Client: The target is antibiotic biosynthesis monooxygenase from Pseudoxanthomonas.

Its sequence: MRSVLAFNGHTVTSGPRTFGFGTKDFPPMYLPVAPLSTTYSYGLATFIKVHAGARDAFVEVLSEVASVACQSPGCLEYIISRVPNDPDGVFVTEFWRNFDDQRGALQLPAITALIERCAPLIDYYDQKPLEPVA

The starting antibody Fv: VH: DVKLVESGGGLVKLGGSLKLSCAASGFDLDDNLMSWVRQTPEKRLELVAVILNLFALIYYPDTVKGRFTISRDNAQNTLYLQMSSLKSEDTALYYCARSLGYGIWAPGYWGQGTTLTVSS VL: DVVMTQTPLSLPVSLGDQASISCRSSQSLLDKYSGNNLHWYLQKPGQSPKLLIYKVSNRFSGVPDRFSGSGSGTDFTLKISRVEAEDLGVYFCSQAFNLSITFGGGTKLEIK

A model of the two together, with the target as the first chain:
């Protein structure tokens, strides 16, 4: 059975949540199951270039976005990384149960307010949708 | 070549509804900040809605919030504005616009517009 | 919302004149990282607005060098060194500091 605590900016929840009580209802096959690719049906990888010197300010605001977004039941991971050897580069990796959950979570008023604080800091971005397989 | 073509304007009664379309070509909608900007009969320019795929970001000014909905269909490369509870002050020429890009949110490319007239 | 105030409302000129249009914002448009988020548009009669200058002083593609912009913070100016017939129309300033984009009321450049 896997630990449910998040590690390395990655949180995965799999396996059954319900246990039967009583010895007849406790199958001997409660071994950990392999992670299922169907746990994540939608991923998103985003490179963001900020204006010179803006990275720390941007990461601070975006970290609040990540915290709010992953209170949503559909958010499985929202990881913000500095790009090594690019002082203005930020990379965002998201994994969601499905596309609609991602869209709904990021349209919350609290997230919109935080993103308005990010807007002046962004120079450009490049975003790629992902279909997780493992 | 960037091209934006608005359609769907017309005459609508107070409290009515109408959906505007903007067909985009020469770029992908989902890679760009898109907006609706209207020009009133007094020739003032007013932002109506913004959509940006980054962070699933949508913005409405208070004058239209709750009444207007911006959306996009990436497969058809088409932007929409669903308008409801229309008021006389919504009478305007509605432009579809794309940001300049490269860290600049300002509308850089504009369509020719489609006219909405709201009558009592 | 950031209020944008343009002066004058009408600017009559003769061809070849210099022209100067003022734009004032109710809040500073200067961001520590992105600079001043002030832009200029020209709308010729019967046409949609077209971007002329972005971030105060950068001419958009195809814009002649007789157009120049200056200013910072709350006070900005568009100058046309030698007005030509194709320059006539309505000029708008705009702020795009964030997603709450607002426009000035316009300045009509017209023949005396």
């Amino acid at each position: 059975m896997r630990s449910v605590l998040a590690f390395n900016g990655h949180t995965v929840t799999s396996g059954p949540r319900t246990f039967g009580f009583g010895t007849k209802d406790f199958p001997p096959m409660y071994l950990p199951v392999a992670p299922l690719s169907t746990t994540y049906s939608y991923g998103l990888a985003t490179f963001i270039k900020v204006h010179a010197g803006a990275r720390d300010a941007f990461v601070e605001v975006l970290s609040e976005v990540a915290s709010v977004a992953c209170q949503s039941p559909g958010c499985l991971e929202y990881i913000i990384s500095r790009v090594p050897n690019d002082p203005d580069g930020v990379f965002v990796t998201e994994f969601w149960r499905n596309f609609d959950d991602q869209r709904g979570a990021l349209q919350l008023p609290a997230i919109t307010a935080l993103i308005e604080r990010c807007a002046p800091l962004i120079d450009y971005y490049d975003q790629k949708p992902l279909e997780p397989v493992a | 070549d960037v091209k934006l073509v608005e359609s769907g304007g017309g005459l609508v009664k107070l409290g009515g509804s109408l959906k505007l379309s903007c067909a985009a070509s020469g770029f992908d909608l989902d890679d760009n900040l898109m907006s609706w900007v209207r020009q009133t009969p007094e020739k003032r320019l007013e932002l109506v809605a913004v959509i940006l795929n980054l962070f699933a970001l949508i913005y409405y000014p208070d004058t239209v919030k709750g009444r207007f909905t911006i959306s996009r269909d990436n497969a058809q490369n088409t932007l929409y504005l669903q308008m409801s509870s229309l008021k006389s002050e919504d009478t305007a020429l509605y432009y579809c616009a794309r940001s300049l890009g490269y860290g600049i949110w300002a509308p850089g490319y504009w369509g020719q517009g489609t006219t909405l007239t709201v009558s009592s | 919302d950031v209020v944008m105030t343009q002066t004058p409302l009408s600017l009559p000129v003769s061809l070849g004149d210099q022209a100067s249009i003022s734009c004032r914002s109710s809040q500073s448009l200067l961001d520590k990282y992105s600079g001043n988020n002030l832009h200029w548009y020209l709308q010729k009669p019967g046409q949609s607005p077209k971007l002329l200058i972005y971030k105060v002083s950068n001419r958009f593609s195809g814009v002649p060098d007789r157009f120049s912009g200056s200013g910072s913070g709350t006070d900005f100016t568009l100058k046309i060194s030698r007005v030509e017939a194709e320059d006539l129309g309505v000029y708008f300033c705009s702020q795009a500091f964030n997603l709450s984009i607002t426009f000035g009321g316009g300045t009509k450049l017209e023949i005396k």

Consultant: The structures and binding effects are computed rather than measured, so they may be mistaken.

Client: Numbering sequentially along each chain, what does the first trial, light K55I, do?

Consultant: It is predicted to diminish binding greatly. This CDR-L2 lysine only grazes target H51, yet with isoleucine the antibody has no reliable placement. Such a faint contact does not explain so large a loss. The starting design stays.

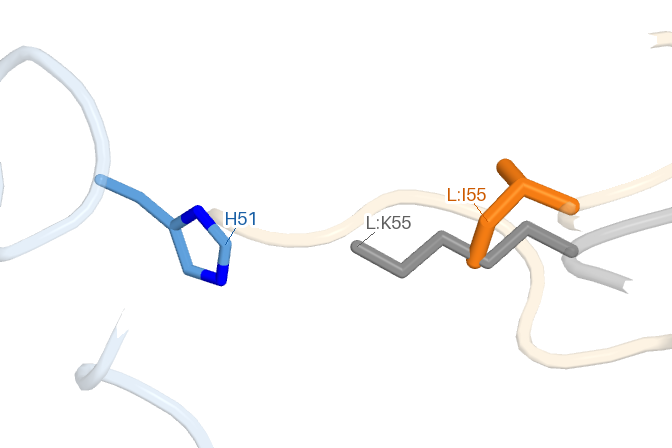
Light K55I near target H51, with the old side chain gray, the new one orange and the target blue. In every panel, a dashed line is a polar contact in that particular model; only those that persist from model to model count as bonds in the text.

Client: What about heavy L54I with light D31H?

Consultant: Predicted binding is about the same. In CDR-H2, heavy L54 rests against target Y125, and isoleucine reaches target T46 and I48 as well. In CDR-L1, histidine lies against target P120 just as the aspartate does. The added contacts bring no net benefit to the pair, so neither replacement is kept.

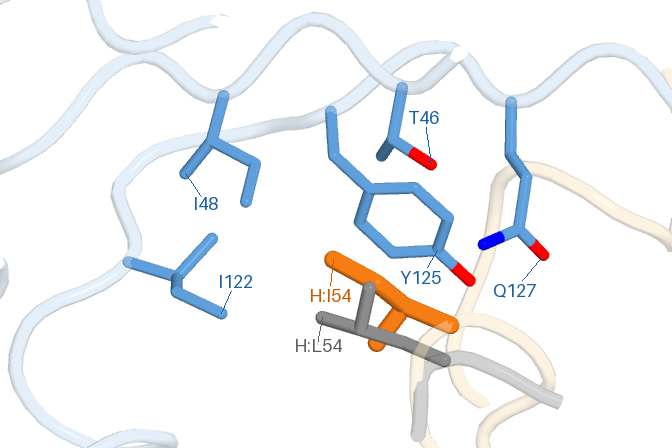
Heavy L54I with target T46, I48, I122, Y125 and Q127.

Client: And heavy L54V alone?

Consultant: That ranks worse and is dropped. Leucine leans on target Y125, whereas the valine variant cannot be placed with confidence. Valine is also hydrophobic but a carbon shorter, which suggests that this position needs reach as well as a nonpolar surface.

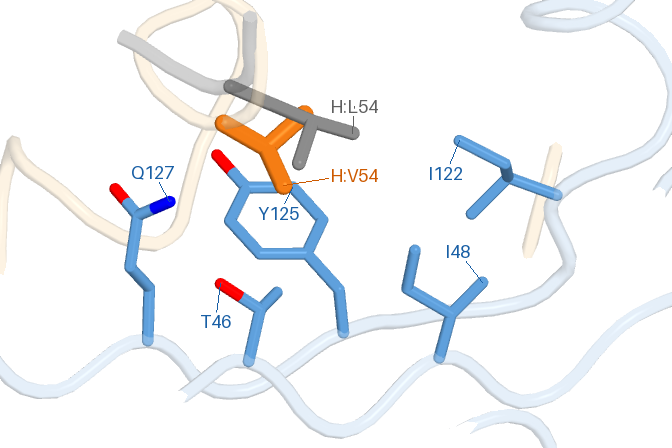
Heavy L54V among target T46, I48, I122, Y125 and Q127.

Client: How does heavy L57K with heavy G103N fare?

Consultant: Predicted affinity is essentially unchanged. Heavy L57 in CDR-H2 sits against target I115, while lysine merely brushes target T112. Heavy G103 in CDR-H3 hydrogen-bonds to target D123, backbone to backbone, and asparagine preserves that bond. Elsewhere, heavy N53 switches from target Q127 to R103, heavy F55 trades target L62 for A119 and I122, and heavy W105 loses its hydrogen bond to target A119. Gains and losses may cancel, and the starting design remains the best design so far.

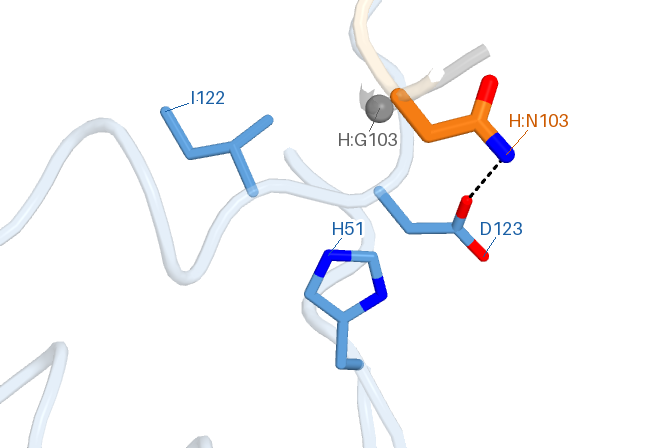
Heavy G103N beside target H51, I122 and D123.

Client: What happens with heavy N53D and heavy F55L?

Consultant: Predicted binding is weaker, so both are set aside. In CDR-H2, heavy N53 hydrogen-bonds to target Q127 and heavy F55 nestles against target L62 and I115. The variant has no dependable bound structure. Aspartate gives up a hydrogen-bond donor and adds a charge, while leucine offers less hydrophobic surface than phenylalanine. Either could be responsible.

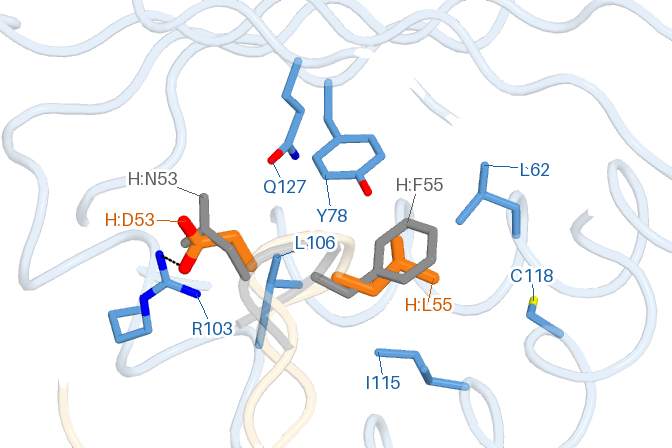
Heavy F55L and N53D with target residues including L62, R103, I115 and Q127.

Client: And heavy L57A with heavy W105R?

Consultant: The pair ranks far worse and is discarded. Heavy L57 touches target I115, and heavy W105 in CDR-H3 lies against target A119 and hydrogen-bonds to its backbone. How the variant would sit is uncertain. Since the earlier trial containing heavy L57K tolerates losing the leucine, I suspect the charged arginine beside a nonpolar patch, though neither replacement is tested alone.

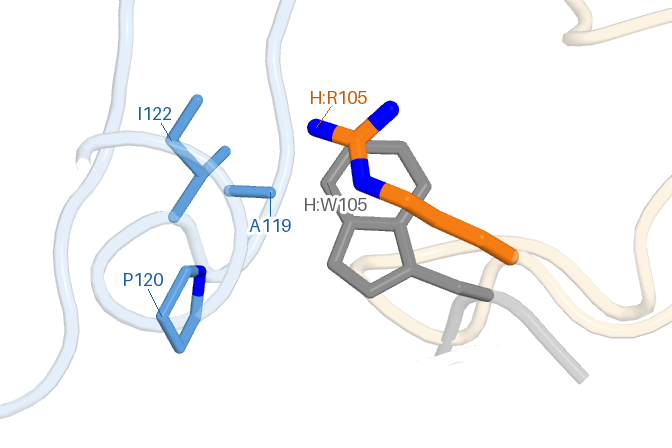
Heavy W105R near target A119, P120 and I122.

Client: What do light S34N and light N98Y do together?

Consultant: They are predicted to boost binding, and this becomes the best design so far. In CDR-L3, light N98 hardly reaches target E116 and A119, but tyrosine settles against target A119 and P120. In CDR-L1, the new asparagine retains serine's contact with target H51 without its hydrogen bond to the target P120 backbone.

The antibody also shifts. The backbones of heavy D30 and G103 gain hydrogen bonds to target Y125 and D123 respectively, while heavy W105 loses its bond to target A119 and light D31 leaves target P120. Aromatic rings pack well against proline, a plausible source of the gain, but this trial cannot divide the credit.

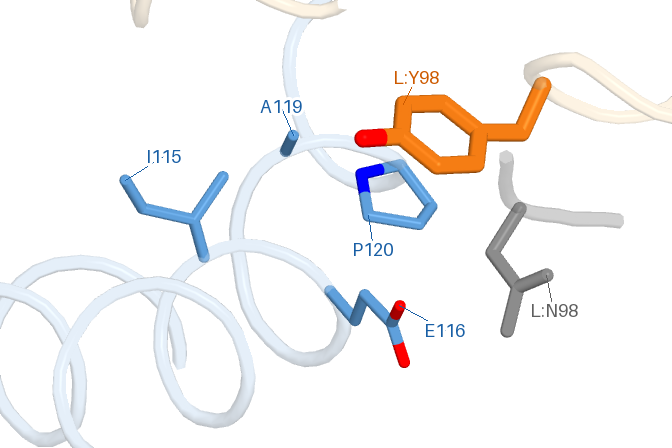
Light N98Y with target I115, E116, A119 and P120.

Client: From there, what about heavy L54I with light Y98H?

Consultant: That is predicted to bind worse, so neither is adopted. In a shifted arrangement, isoleucine again adds target T46 and I48, and its backbone hydrogen-bonds to target Y125 and Q127. Histidine bonds to target E116 but gives up tyrosine's packing against target A119 and P120. Because heavy L54I appears earlier in a neutral pair, losing the tyrosine seems the likelier cause.

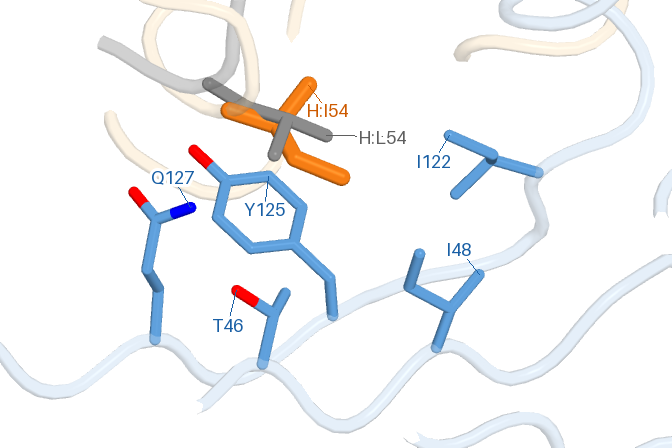
Heavy L54I alongside target T46, I48, I122, Y125 and Q127.

Client: And light Y98S by itself?

Consultant: Predicted affinity is lower. Where tyrosine covers target A119 and P120, serine makes no lasting contact. The antibody moves, and the recently gained backbone bonds from heavy D30 and G103 disappear. This single replacement supports a role for the large ring, which a small hydroxyl side chain apparently cannot fill. Light Y98 stays.

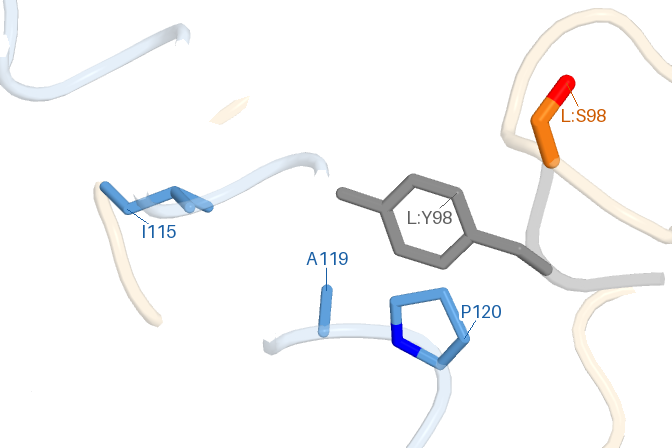
Light Y98S near target I115, A119 and P120.

Client: How about heavy D31N with heavy I58A?

Consultant: Predicted binding is much stronger, and both join the best design so far. Heavy D31 in CDR-H1 holds a negative charge close to the negative target D126. Neutral asparagine instead fits against target Y125 and D126, hydrogen-bonding to that aspartate and to the target Q127 backbone. As the antibody adjusts, the backbones of heavy N53 and A56 bond to target R103 and Q107 respectively, though heavy F55 leaves target L62.

Turning repulsion into hydrogen bonding is the likely explanation. Heavy position 58 has no consistent target contact with either side chain, but an indirect contribution remains possible.

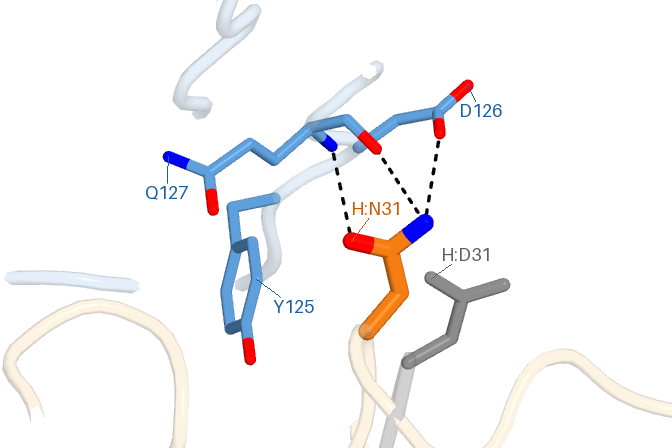
Heavy D31N beside target Y125, D126 and Q127.

Client: What comes of heavy G103K with light N34Y?

Consultant: It ranks far worse and is not carried forward. Heavy G103 holds target D123 through its backbone, and light N34 now both touches and hydrogen-bonds to target H51. No trustworthy arrangement emerges for the variant. Both replacements add bulk, so crowding is plausible. Glycine itself does not seem essential, given the neutral trial containing heavy G103N.

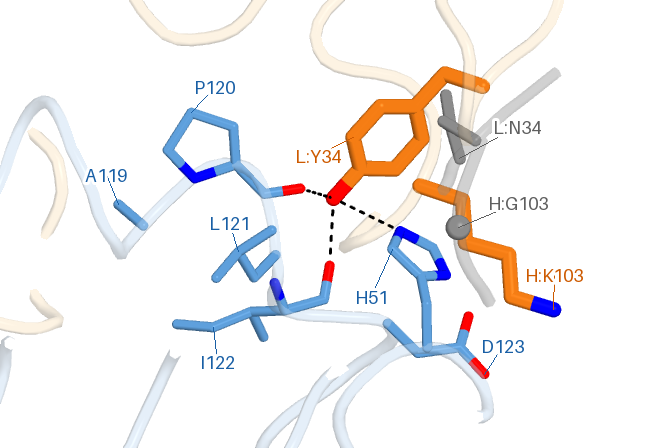
Light N34Y and heavy G103K with target residues including H51, P120 and D123.

Client: And heavy L54W with heavy Y102N?

Consultant: Predicted affinity is much lower, so both are left behind. Tryptophan keeps leucine's contact with target Y125 and adds target T46, I48, F58, V92, I122 and Q127. In CDR-H3, however, heavy Y102 pairs its backbone with that of target D123 and rests on target Y124, while asparagine only skims them. Losing that support may outweigh the new packing, or the tryptophan may fit with strain. Touching more of the target does not guarantee a better prediction.

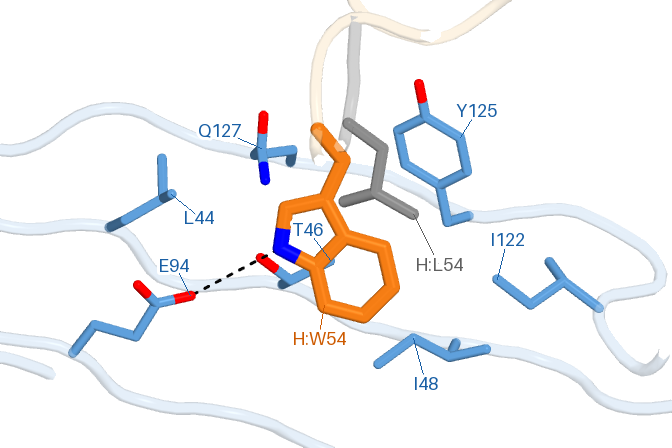
Heavy L54W among target residues including T46, I48, I122, Y125 and Q127.

Client: What about heavy D30E with heavy F55Y?

Consultant: These are predicted to diminish binding sharply, and neither is retained. Heavy D30 bonds through its backbone to target Y125, and heavy F55 sits among the nonpolar target I115, A119 and I122. The variant's position is unresolved. Tyrosine's hydroxyl may be costly to bury there, although the longer glutamate could also disturb CDR-H1.

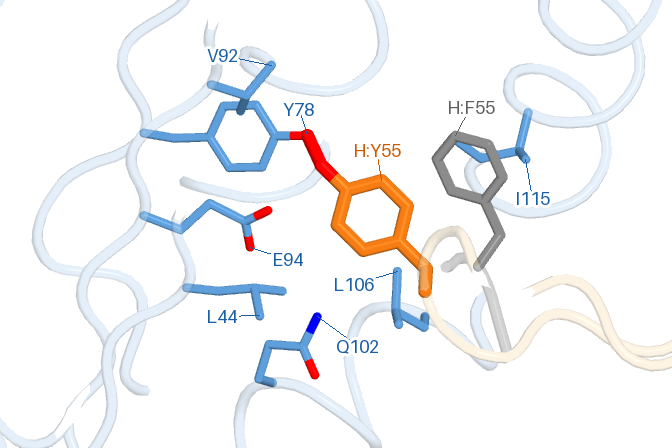
Heavy F55Y with target residues including Y78, V92, E94, L106 and I115.

Client: How does heavy L54V with light Y33K compare?

Consultant: It is predicted to bind far worse, leaving the best design so far unchanged. Light Y33 in CDR-L1 spreads across target H51, G53, A54 and L121, and heavy L54 meets target Y125. The variant gives no convincing complex. Valine already ranks worse alone, and swapping a broad ring for a flexible, charged lysine probably adds to the cost.

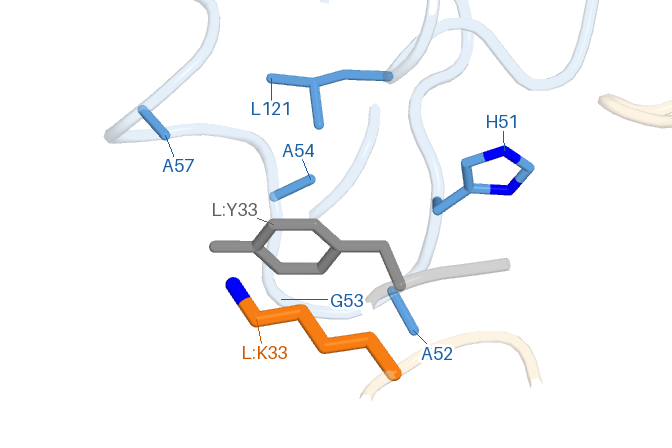
Light Y33K, overlaid on the earlier design's pose, near target residues including H51, G53, A54 and L121.

Client: And heavy N31Y with heavy L54N?

Consultant: Predicted binding is far weaker, so the pair is dropped. Heavy N31 hydrogen-bonds to target D126 and Q127, and both original residues touch target Y125. The new contacts cannot be assigned reliably. Tyrosine is unlikely to reproduce the compact amide's bonds, and asparagine makes heavy position 54 polar, so both may contribute.

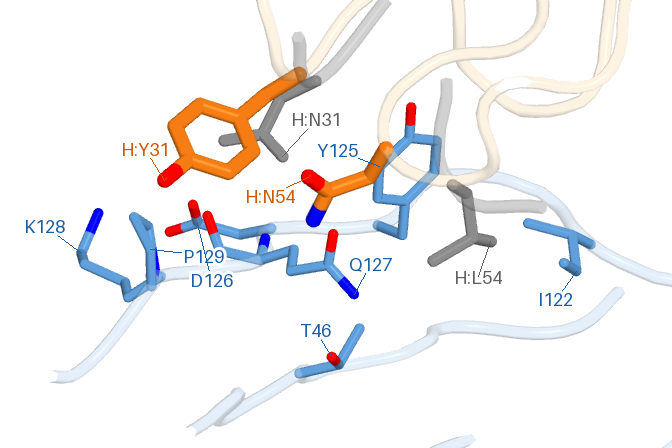
Heavy N31Y and L54N, overlaid on the earlier design's pose, with target residues including Y125, D126 and Q127.

Client: What about heavy L54A with heavy W105M?

Consultant: This ranks far worse too, and is not kept. Heavy L54 rests on target Y125, and heavy W105 now rests on target P120. With the smaller side chains, no clear binding arrangement is found. Both replacements remain nonpolar, which suggests that size and shape matter at one or both positions.

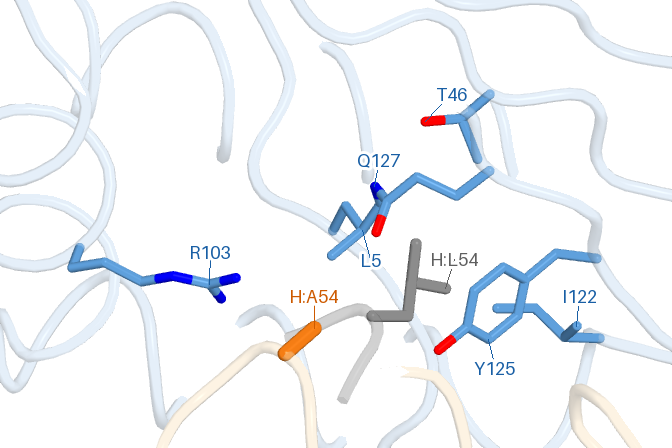
Heavy L54A near target residues including T46, I122, Y125 and Q127.

Client: And heavy G101R?

Consultant: It is predicted to boost binding and is kept. This CDR-H3 glycine scarcely meets target D123, whereas arginine lies along target D123 and Y124 and forms a salt bridge with the aspartate. Neighbouring heavy Y102 moves from target Y124 to I122 and Y125, and hydrogen-bonds to the target A119 backbone. Heavy L52 leaves target Y125, and heavy G103 retains only its backbone-to-backbone bond with target D123. The charge pairing and repacking appear to outweigh those losses.

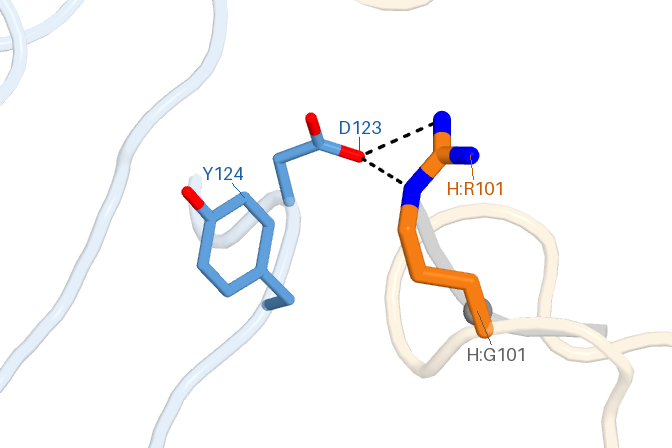
Heavy G101R beside target D123 and Y124.

Client: Which design is best overall?

Consultant: The one carrying light S34N and N98Y with heavy D31N, I58A and G101R. It is predicted to bind far better than the start, and its interface is modelled with confidence.

Its sequence: VH: DVKLVESGGGLVKLGGSLKLSCAASGFDLDNNLMSWVRQTPEKRLELVAVILNLFALAYYPDTVKGRFTISRDNAQNTLYLQMSSLKSEDTALYYCARSLRYGIWAPGYWGQGTTLTVSS VL: DVVMTQTPLSLPVSLGDQASISCRSSQSLLDKYNGNNLHWYLQKPGQSPKLLIYKVSNRFSGVPDRFSGSGSGTDFTLKISRVEAEDLGVYFCSQAFYLSITFGGGTKLEIK

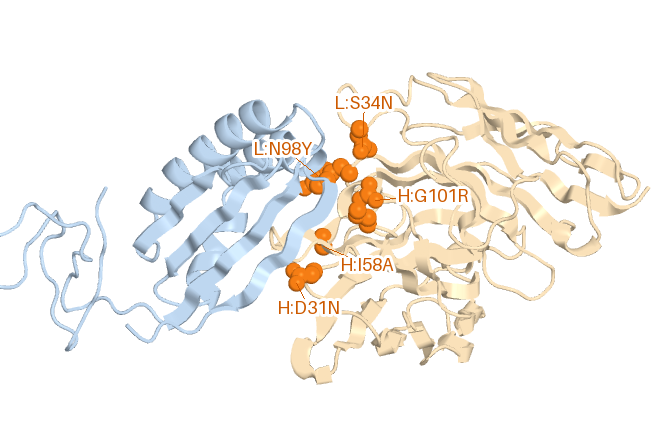
The whole final complex, with the target pale blue, the binder pale orange and side chains that differ from the start as orange spheres.

Client: So what does this target want from a binder?

Consultant: Along target D123 to Q127, the predictions favor partners that suit its acidic side chains and accessible backbone. That means arginine at heavy 101 for target D123, a neutral amide at heavy 31 for target D126, and backbone hydrogen bonds from heavy 30 and 103. Against target Y125, heavy 54 appears to suit a medium hydrophobic side chain, leucine or possibly isoleucine.

Around target I115 to I122, they favor aromatic rings: heavy F55, Y102 and W105, with light F97 and Y98. Light Y33 and N34 cover the neighbouring patch at target H51. Of those rings, only light Y98 is tested alone, so the others rest on contacts or paired replacements.

The predictions argue against a negative charge beside target D126 and against shortening heavy L54 or light Y98. More tentatively, they discourage replacing the other rings with smaller or charged side chains, adding a hydroxyl at heavy 55, and putting bulky residues at heavy 103 and light 34.